Interviewer: What is the target?

Designer: It is the delta subunit of ATP synthase from an unclassified member of the Flavobacteriaceae, possibly just one domain of it.

Interviewer: The target sequence is: MKETRASIRYAKATLAFAEEANSSQAVNDDIKSLMGLIKENLELSEVLENPMLGADRKEALMNAIFPEASEETKKLFSLLAVNNRMELLLLTCDNFMQLYAAQRGEVKVIVTTVIPLTLDLENQVLQEVKKLTDKKVILENKIDSSIIGGYILKIDDKEFDASISSQLKAIKTTLTKKELEV

The starting design, a 65-residue minibinder, is: SREERRIRRMMRMAEALLEAFIELLRRSGSGSPDYRRLIRVGLRAFSLLFRLMRKYERRRRRRRR

A model of the two together, with the target as the first chain:
């Protein structure tokens, strides 16, 4: 909770100096790459959170991992290091992406499907999403074969489950209830 | 104390290993075909080292003599 507020302040400061330098998109792209790296290497978070390691060493590590990062992204690393808050890097990056998207009037929509979206299914999903929001949609497809078919939409804090597995479960429950009533 | 000197020695070793890892990343460059593998291996080695250091610290804090 306290760390969330600090992370938001760091993200706002980063967006401000990225916009001043006309580099906010470049910074957002760098942050996407960083978040991807963390997903591949969860141990990076453990290193950044380790209080036994100096903030200057953590900054040097990040600069070595991302030597081609934009100057403003490196300023973010420096900002957190100077304040001895490198453990907030991941949360700050997440907040930055949310602020950047909100500024552009965008909303992230996660659609979970069995196979990658076809053009027809993507259009169907976009039509359903437009019923729910007027914002520009950034669609992310996730694959989960356990749903059997259909899709699950997640928009902000709302989830809409149109999967076959959920429909079959509902039918099974209905049939079981009817048998008991007889 | 003896335990404090041991912890400081382990910290110096961890910092030296981190500096060596950073230098290895710089020499390899982000365009190297092994770059992502190098990052993965190095971070896992660091994570293991830090976990061992924390286990030693916890054993030290469990009073012994």
């Amino acid at each position: 909770m306290k760390e969330t507020r600090a992370s938001i302040r760091y993200a706002k400061a980063t967006l401000a100096f990225a916009e001043e330098a006309n580099s906010s998109q470049a910074v957002n792209d760098d942050i996407k790459s960083l978040m991807g790296l963390i997903k591949e290497n969860l141990e990076l978070s453990e290193v950044l959170e380790n209080p036994m390691l100096g903030a200057d060493r953590k900054e040097a590590l990040m600069n070595a991992i991302f030597p081609e990062a934009s100057e403003e992204t490196k300023k973010l690393f420096s900002l957190l290091a100077v304040n001895n808050r490198m453990e907030l890097l991941l949360l700050t990056c997440d907040n930055f992406m949310q602020l950047y998207a909100a500024q552009r009037g965008e909303v992230k929509v996660i659609v979970t499907t069995v196979i990658p979206l076809t053009l027809d299914l993507e259009n169907q999903v976009l039509q359903e999403v437009k019923k729910l929001t007027d914002k520009k949609v950034i669609l992310e497809n996730k694959i989960d074969s356990s749903i059997i078919g259909g899709y699950i939409l997640k928009i902000d804090d709302k989830e809409f489950d149109a999967s076959i597995s959920s429909q079959l479960k509902a039918i099974k429950t209905t049939l079981t209830k009817k048998e008991l009533e007889v | 104390s003896r335990e404090e000197r041991r912890i400081r020695r382990m910290m110096r070793m961890a910092e030296a290993l981190l500096e060596a890892f950073i230098e290895l990343l710089r020499r390899s460059g982000s365009g190297s075909p092994d770059y992502r593998r190098l990052i993965r291996v190095g971070l896992r080695a660091f994570s293991l080292l830090f976990r061992l250091m924390r286990k030693y610290e916890r054993r030290r804090r469990r009073r012994r003599r």

What is the site like?

Designer: It is mostly helical. The target offers a hydrophobic surface that includes Leu44, Val47, Leu53, Ala60, Leu61, Ala64 and Ile65, along with the charged Glu40, Glu43, Glu46 and Arg57. The binder covers it with two helices joined by a loop. Every structure and outcome here is computed, not measured.

Interviewer: How does a candidate with M11Y, I22F and L25F fare?

Designer: It ranks far worse than the start, which remains the baseline. In the binder's first helix, Met11 lies against target Met52, Ile22 against Ala60, Leu61 and Ala64, and Leu25 against Ala64 and Ile65. With aromatic rings at all three positions, the model cannot place the binder reliably. Crowding is plausible, but no single substitution can be blamed.

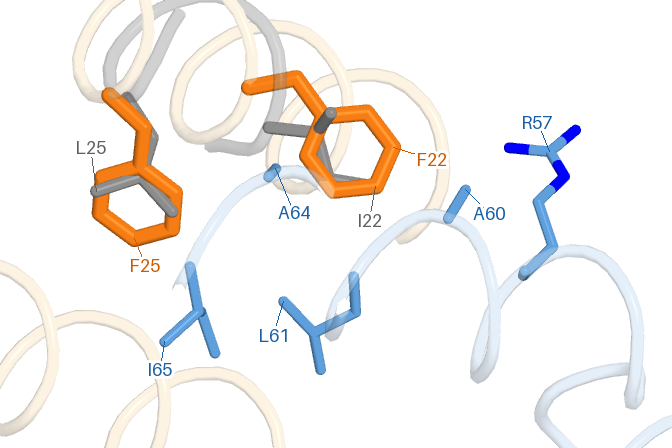
I22F and L25F near target Ala60, Leu61, Ala64 and Ile65, with old side chains gray, new ones orange and target residues blue. The close-ups each come from a single predicted structure, whose polar contacts are dashed; the text counts only contacts that most of the models share.

Interviewer: What about E15R, I22Y and R36Y?

Designer: That candidate is far less likely to bind, by the model, and its position is uncertain. Binder Glu15 only grazes target Met52, but the other substitutions put a large ring at Ile22's hydrophobic contact and remove the charge that pairs Arg36 with target Glu40. Either could be costly.

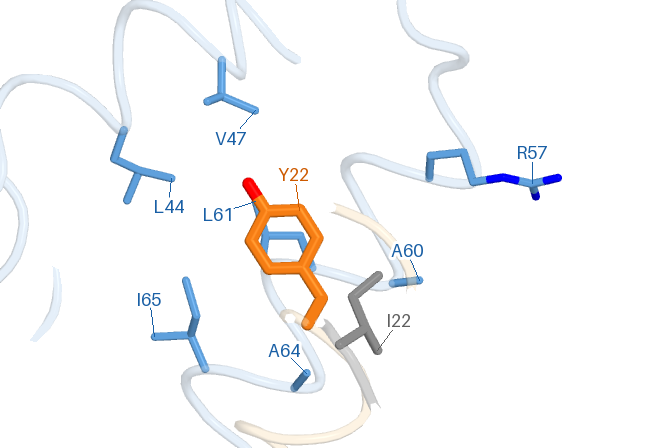
I22Y laid onto the baseline's pose, near target Ala60, Leu61 and Ala64.

Interviewer: And M11I by itself?

Designer: Predicted binding is essentially unchanged, so Met11 stays. Isoleucine rests on target Met52 as methionine does, suggesting that either hydrophobic shape serves. Binder Phe46 also picks up target Val47, without evident benefit.

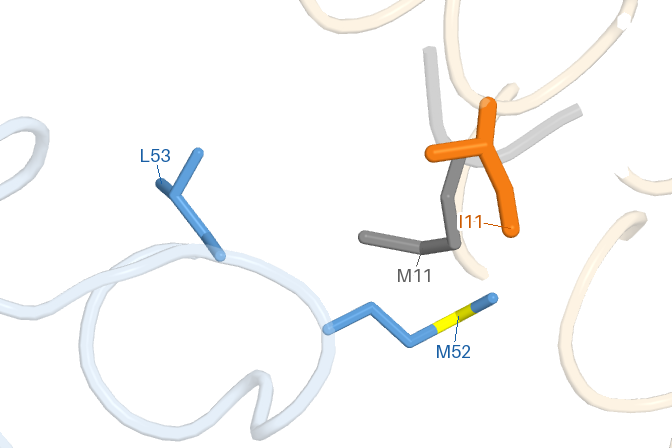
M11I beside target Met52 and Leu53.

Interviewer: What does S47R do?

Designer: It is predicted to stabilize the complex and becomes the baseline. Ser47, in the binder's second helix, touches target Glu43 and hydrogen-bonds to Glu46. Arginine gives up that hydrogen bond but forms a salt bridge with Glu43, and a positive charge on this acidic stretch probably explains the gain. Elsewhere, binder Phe46 meets target Val47, while binder Ile22 loses target Ala64 and binder Ser30 loses its hydrogen bond to target Glu68.

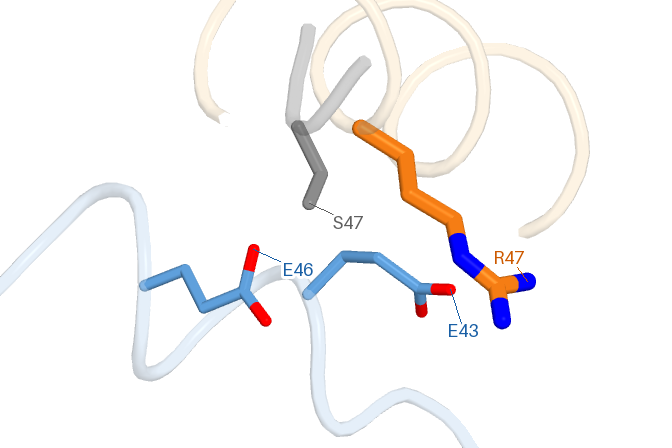
S47R with target Glu43 and Glu46.

Interviewer: How do I22L, R36N and F50Y compare with that?

Designer: They are far inferior by the score, with no dependable binding arrangement. Leucine reshapes the binder's contact with target Ala60 and Leu61, and asparagine cannot keep the salt bridge to Glu40. Tyrosine adds a hydroxyl where binder Phe50 nestles among target Glu46, Val47, Asn50 and Leu53. This candidate cannot separate those effects.

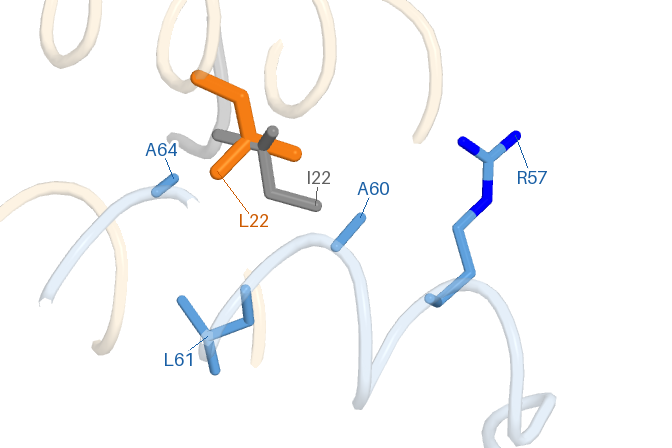
I22L near target Arg57, Ala60, Leu61 and Ala64.

Interviewer: What happens with E19D?

Designer: It ranks about the same and is not kept. Aspartate is shorter than glutamate, yet still lies against target Arg57 and forms the salt bridge, so either acid seems adequate. Binder Arg44 gains a salt bridge to target Glu43, while binder Phe46 slips off target Val47.

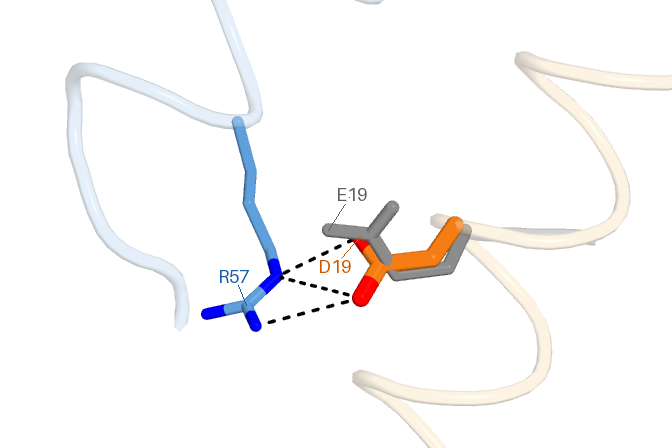
E19D with target Arg57.

Interviewer: And E15G, E19V and E57D together?

Designer: Predicted binding is sharply reduced, and the model settles on no clear placement. Binder Glu15 and Glu57 only brush the target, whereas Glu19 pairs with target Arg57, which valine cannot do. Glycine also tends to loosen a helix, so the loss could reflect folding as well as charge.

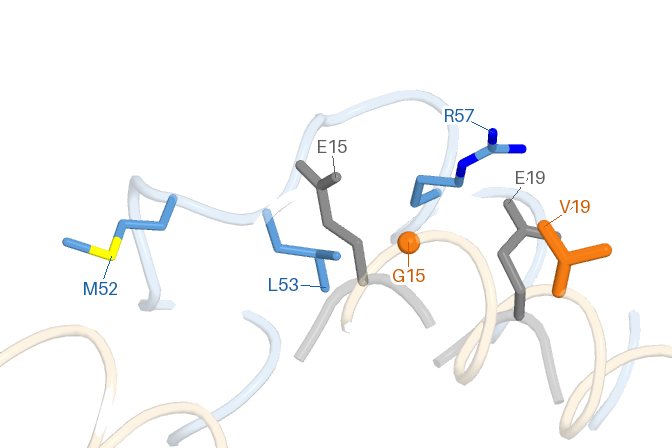
E15G and E19V near target Met52, Leu53 and Arg57.

Interviewer: What of I22K, F46M and R47Y?

Designer: The candidate ranks far worse and has no trustworthy pose. Lysine brings a charge to the hydrophobic spot over target Ala60 and Leu61, and tyrosine removes the salt bridge to target Glu43. Both look unfavorable. Methionine replaces the ring touching target Val47, but its own effect is hidden in this company.

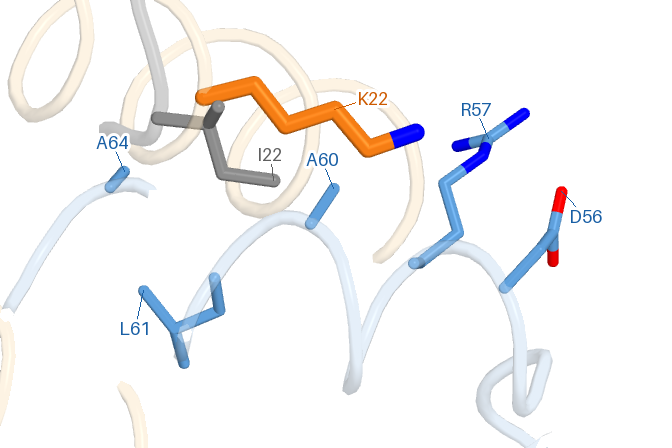
I22K laid onto the baseline's pose, near target Arg57, Ala60 and Leu61.

Interviewer: How about M11L, L18Y and M53F?

Designer: They are predicted to destabilize the complex greatly, leaving its geometry unresolved. Binder Met11 and Met53 both touch target Met52, while Leu18 fits among target Leu53, Arg57 and Leu61. The new rings may be too bulky for those places, though neither is isolated here.

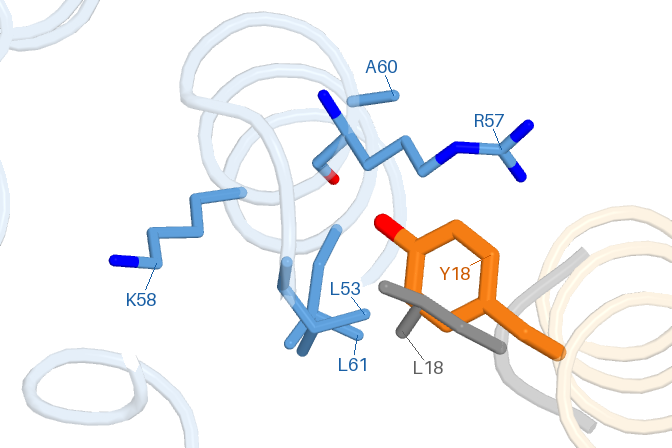
L18Y among target Leu53, Arg57 and Leu61.

Interviewer: What does I22L do alone?

Designer: It makes the design far less likely to bind, by the model. Binder Ile22 sits on target Ala60 and Leu61, and with leucine no reliable pose emerges. The two are equal in size and similarly hydrophobic, so branching may matter in this baseline, but the contacts do not explain so large a drop. This substitution could be enough to account for the earlier result with R36N and F50Y.

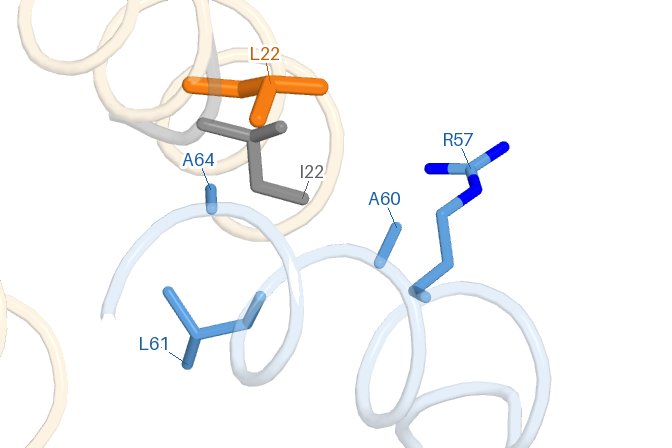
I22L laid onto the baseline's pose, near target Ala60, Leu61 and Ala64.

Interviewer: And L43Y?

Designer: It is far inferior by the score. Binder Leu43, in the second helix, rests against target Asn41 and Leu44, and the tyrosine version cannot be placed with confidence. I infer that this spot has little room for a long, rigid ring with a polar tip.

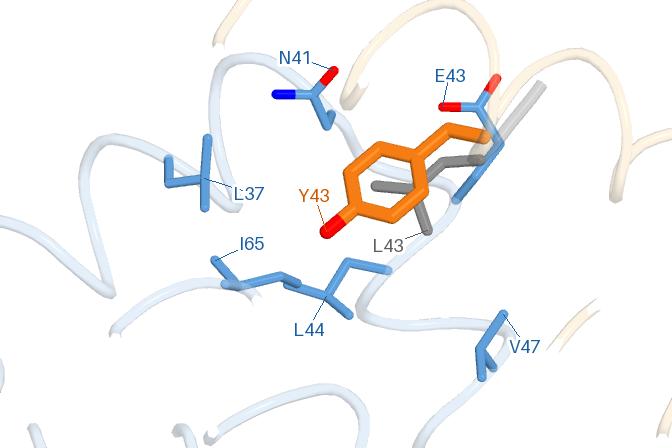
L43Y near target Leu37, Asn41, Glu43 and Leu44.

Interviewer: What about R36F, L43A and F50N?

Designer: Predicted binding is greatly reduced, with no convincing pose. The second helix gives up its charge opposite target Glu40, most of the side chain touching Asn41 and Leu44, and its hydrophobic cover over Val47 and Leu53. Any of these could contribute.

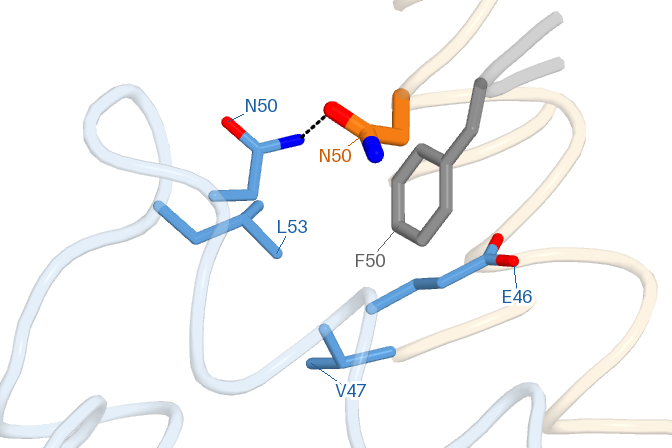
F50N near target Glu46, Val47, Asn50 and Leu53.

Interviewer: How does F46M fare by itself?

Designer: It ranks better and is carried forward. Binder Phe46 packs against target Val47, whereas methionine only skims Val47 and Leu53, and binder Arg44 gains a salt bridge to target Glu43. The local contacts do not explain the gain, though a flexible side chain may let the helix settle more comfortably. The earlier drop with I22K and R47Y therefore probably comes from one or both of those.

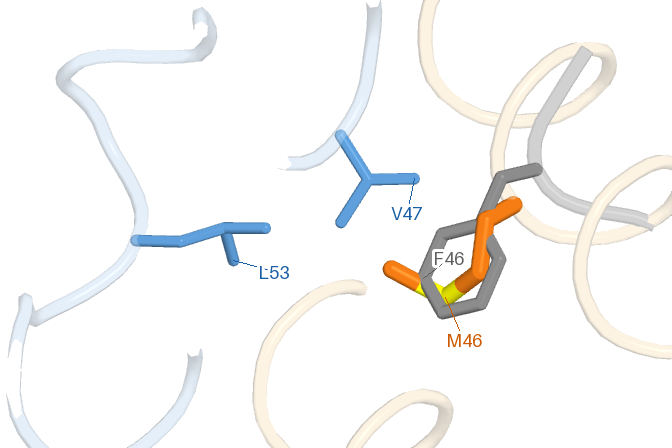
F46M beside target Val47 and Leu53.

Interviewer: And a candidate with E19D, F50I and R54E?

Designer: It is superior by the score and becomes the baseline. Binder Asp19 keeps the salt bridge to target Arg57, and Ile50 covers target Val47, Asn50 and Leu53 as phenylalanine does, so a ring seems unnecessary there. Binder Arg54 has no lasting contact, while Glu54 just reaches target Asn50. Salt bridges also appear from binder Glu15 to target Arg57 and from binder Arg51 to target Glu46. E19D alone is neutral in an earlier baseline, which hints at the other substitutions without singling out either.

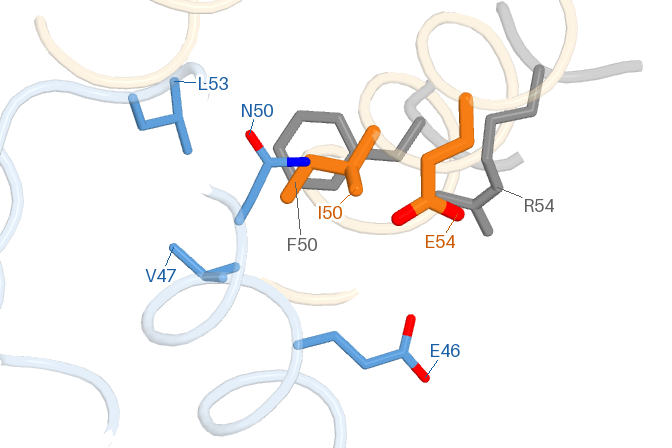
F50I and R54E near target Glu46, Val47, Asn50 and Leu53.

Interviewer: What do F21L, R26A and Y35S do?

Designer: They are predicted to destabilize the complex and are dropped. Binder Leu21 keeps phenylalanine's contact with target Leu61, but Ala26 loses arginine's light touch on Ala60 and Ala64. Ser35 lacks the hydrogen bond that tyrosine makes to the backbone of target Ala64, presumably because it is too short. Binder Ile39 gains target Ile65, while binder Leu18 loses target Leu53. The missing hydrogen bond is a plausible cause, but it is not isolated.

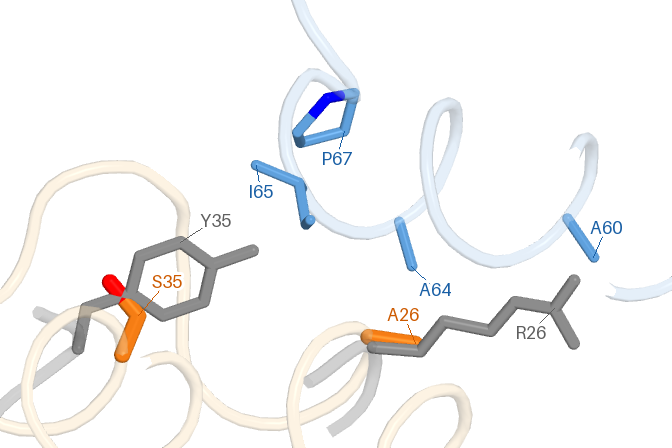
Y35S and R26A near target Ala60, Ala64, Ile65 and Pro67.

Interviewer: What about I22L, S30Q and G42T?

Designer: Predicted binding is improved, and all three are kept. Binder Leu22 touches target Leu61 and Ala64, where isoleucine touches Ala60 and Leu61. In the binder's loop, Gln30 trades serine's hydrogen bond to target Glu68 for packing on Phe66, while staying on Pro67. Thr42 lightly touches target Leu61, where glycine has no steady contact.

Binder Leu25 and Ile39 gain target Ile65, and binder Leu43 gains target Glu43, while some first-helix packing on target Met52, Leu53 and Arg57 is lost. Since I22L alone ranks far worse in an earlier baseline, its effect apparently depends on the surrounding residues, perhaps through a small shift in how the binder sits.

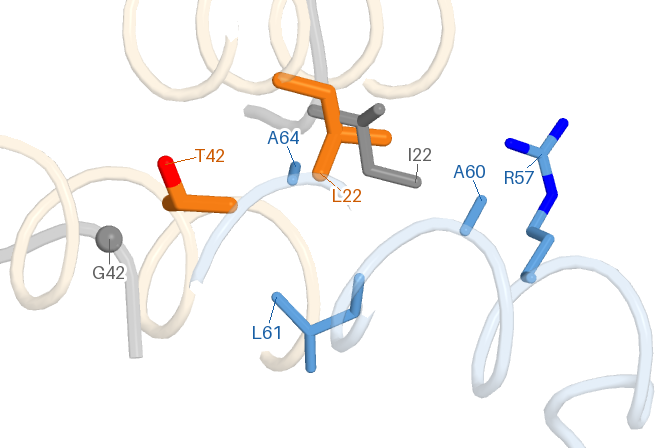
I22L and G42T near target Arg57, Ala60, Leu61 and Ala64.

Interviewer: Which design comes out best overall?

Designer: That one, carrying E19D, I22L, S30Q, G42T, F46M, S47R, F50I and R54E. It ranks far better than the start, and the model is confident of its interface.

Its sequence is: SREERRIRRMMRMAEALLDAFLELLRRSGQGSPDYRRLIRVTLRAMRLLIRLMEKYERRRRRRRR

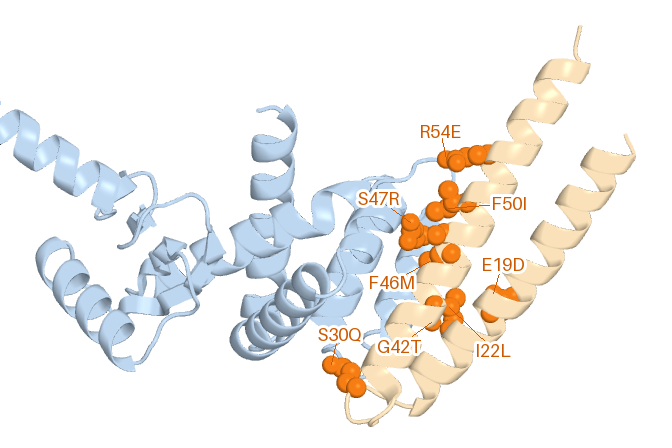
The final complex, with the target pale blue, the binder pale orange and the side chains that differ from the start as orange spheres.

Interviewer: So what does this target want from a binder?

Designer: The predictions favor nonaromatic hydrophobic side chains across the middle of the site. Binder Leu22 and Leu25 cover the stretch around target Leu61, Ala64 and Ile65, binder Ile39 and Leu43 meet target Leu37 and Leu44, and binder Met46 and Ile50 lie over target Leu53.

Around these, they favor matching charges: binder Glu15 and Asp19 facing target Arg57, binder Arg36 facing target Glu40, and binder Arg47 facing target Glu43. Binder Tyr35 seems worth keeping for its hydrogen bond to the target backbone, at Ile65 in the final design.

They argue against tyrosine at binder position 43. More tentatively, because the evidence comes from combined substitutions, they argue against rings at 18, 22 and 25, a charge at 22, and removing the salt bridges. At position 22, even the choice between isoleucine and leucine needs judging together with the rest of the interface.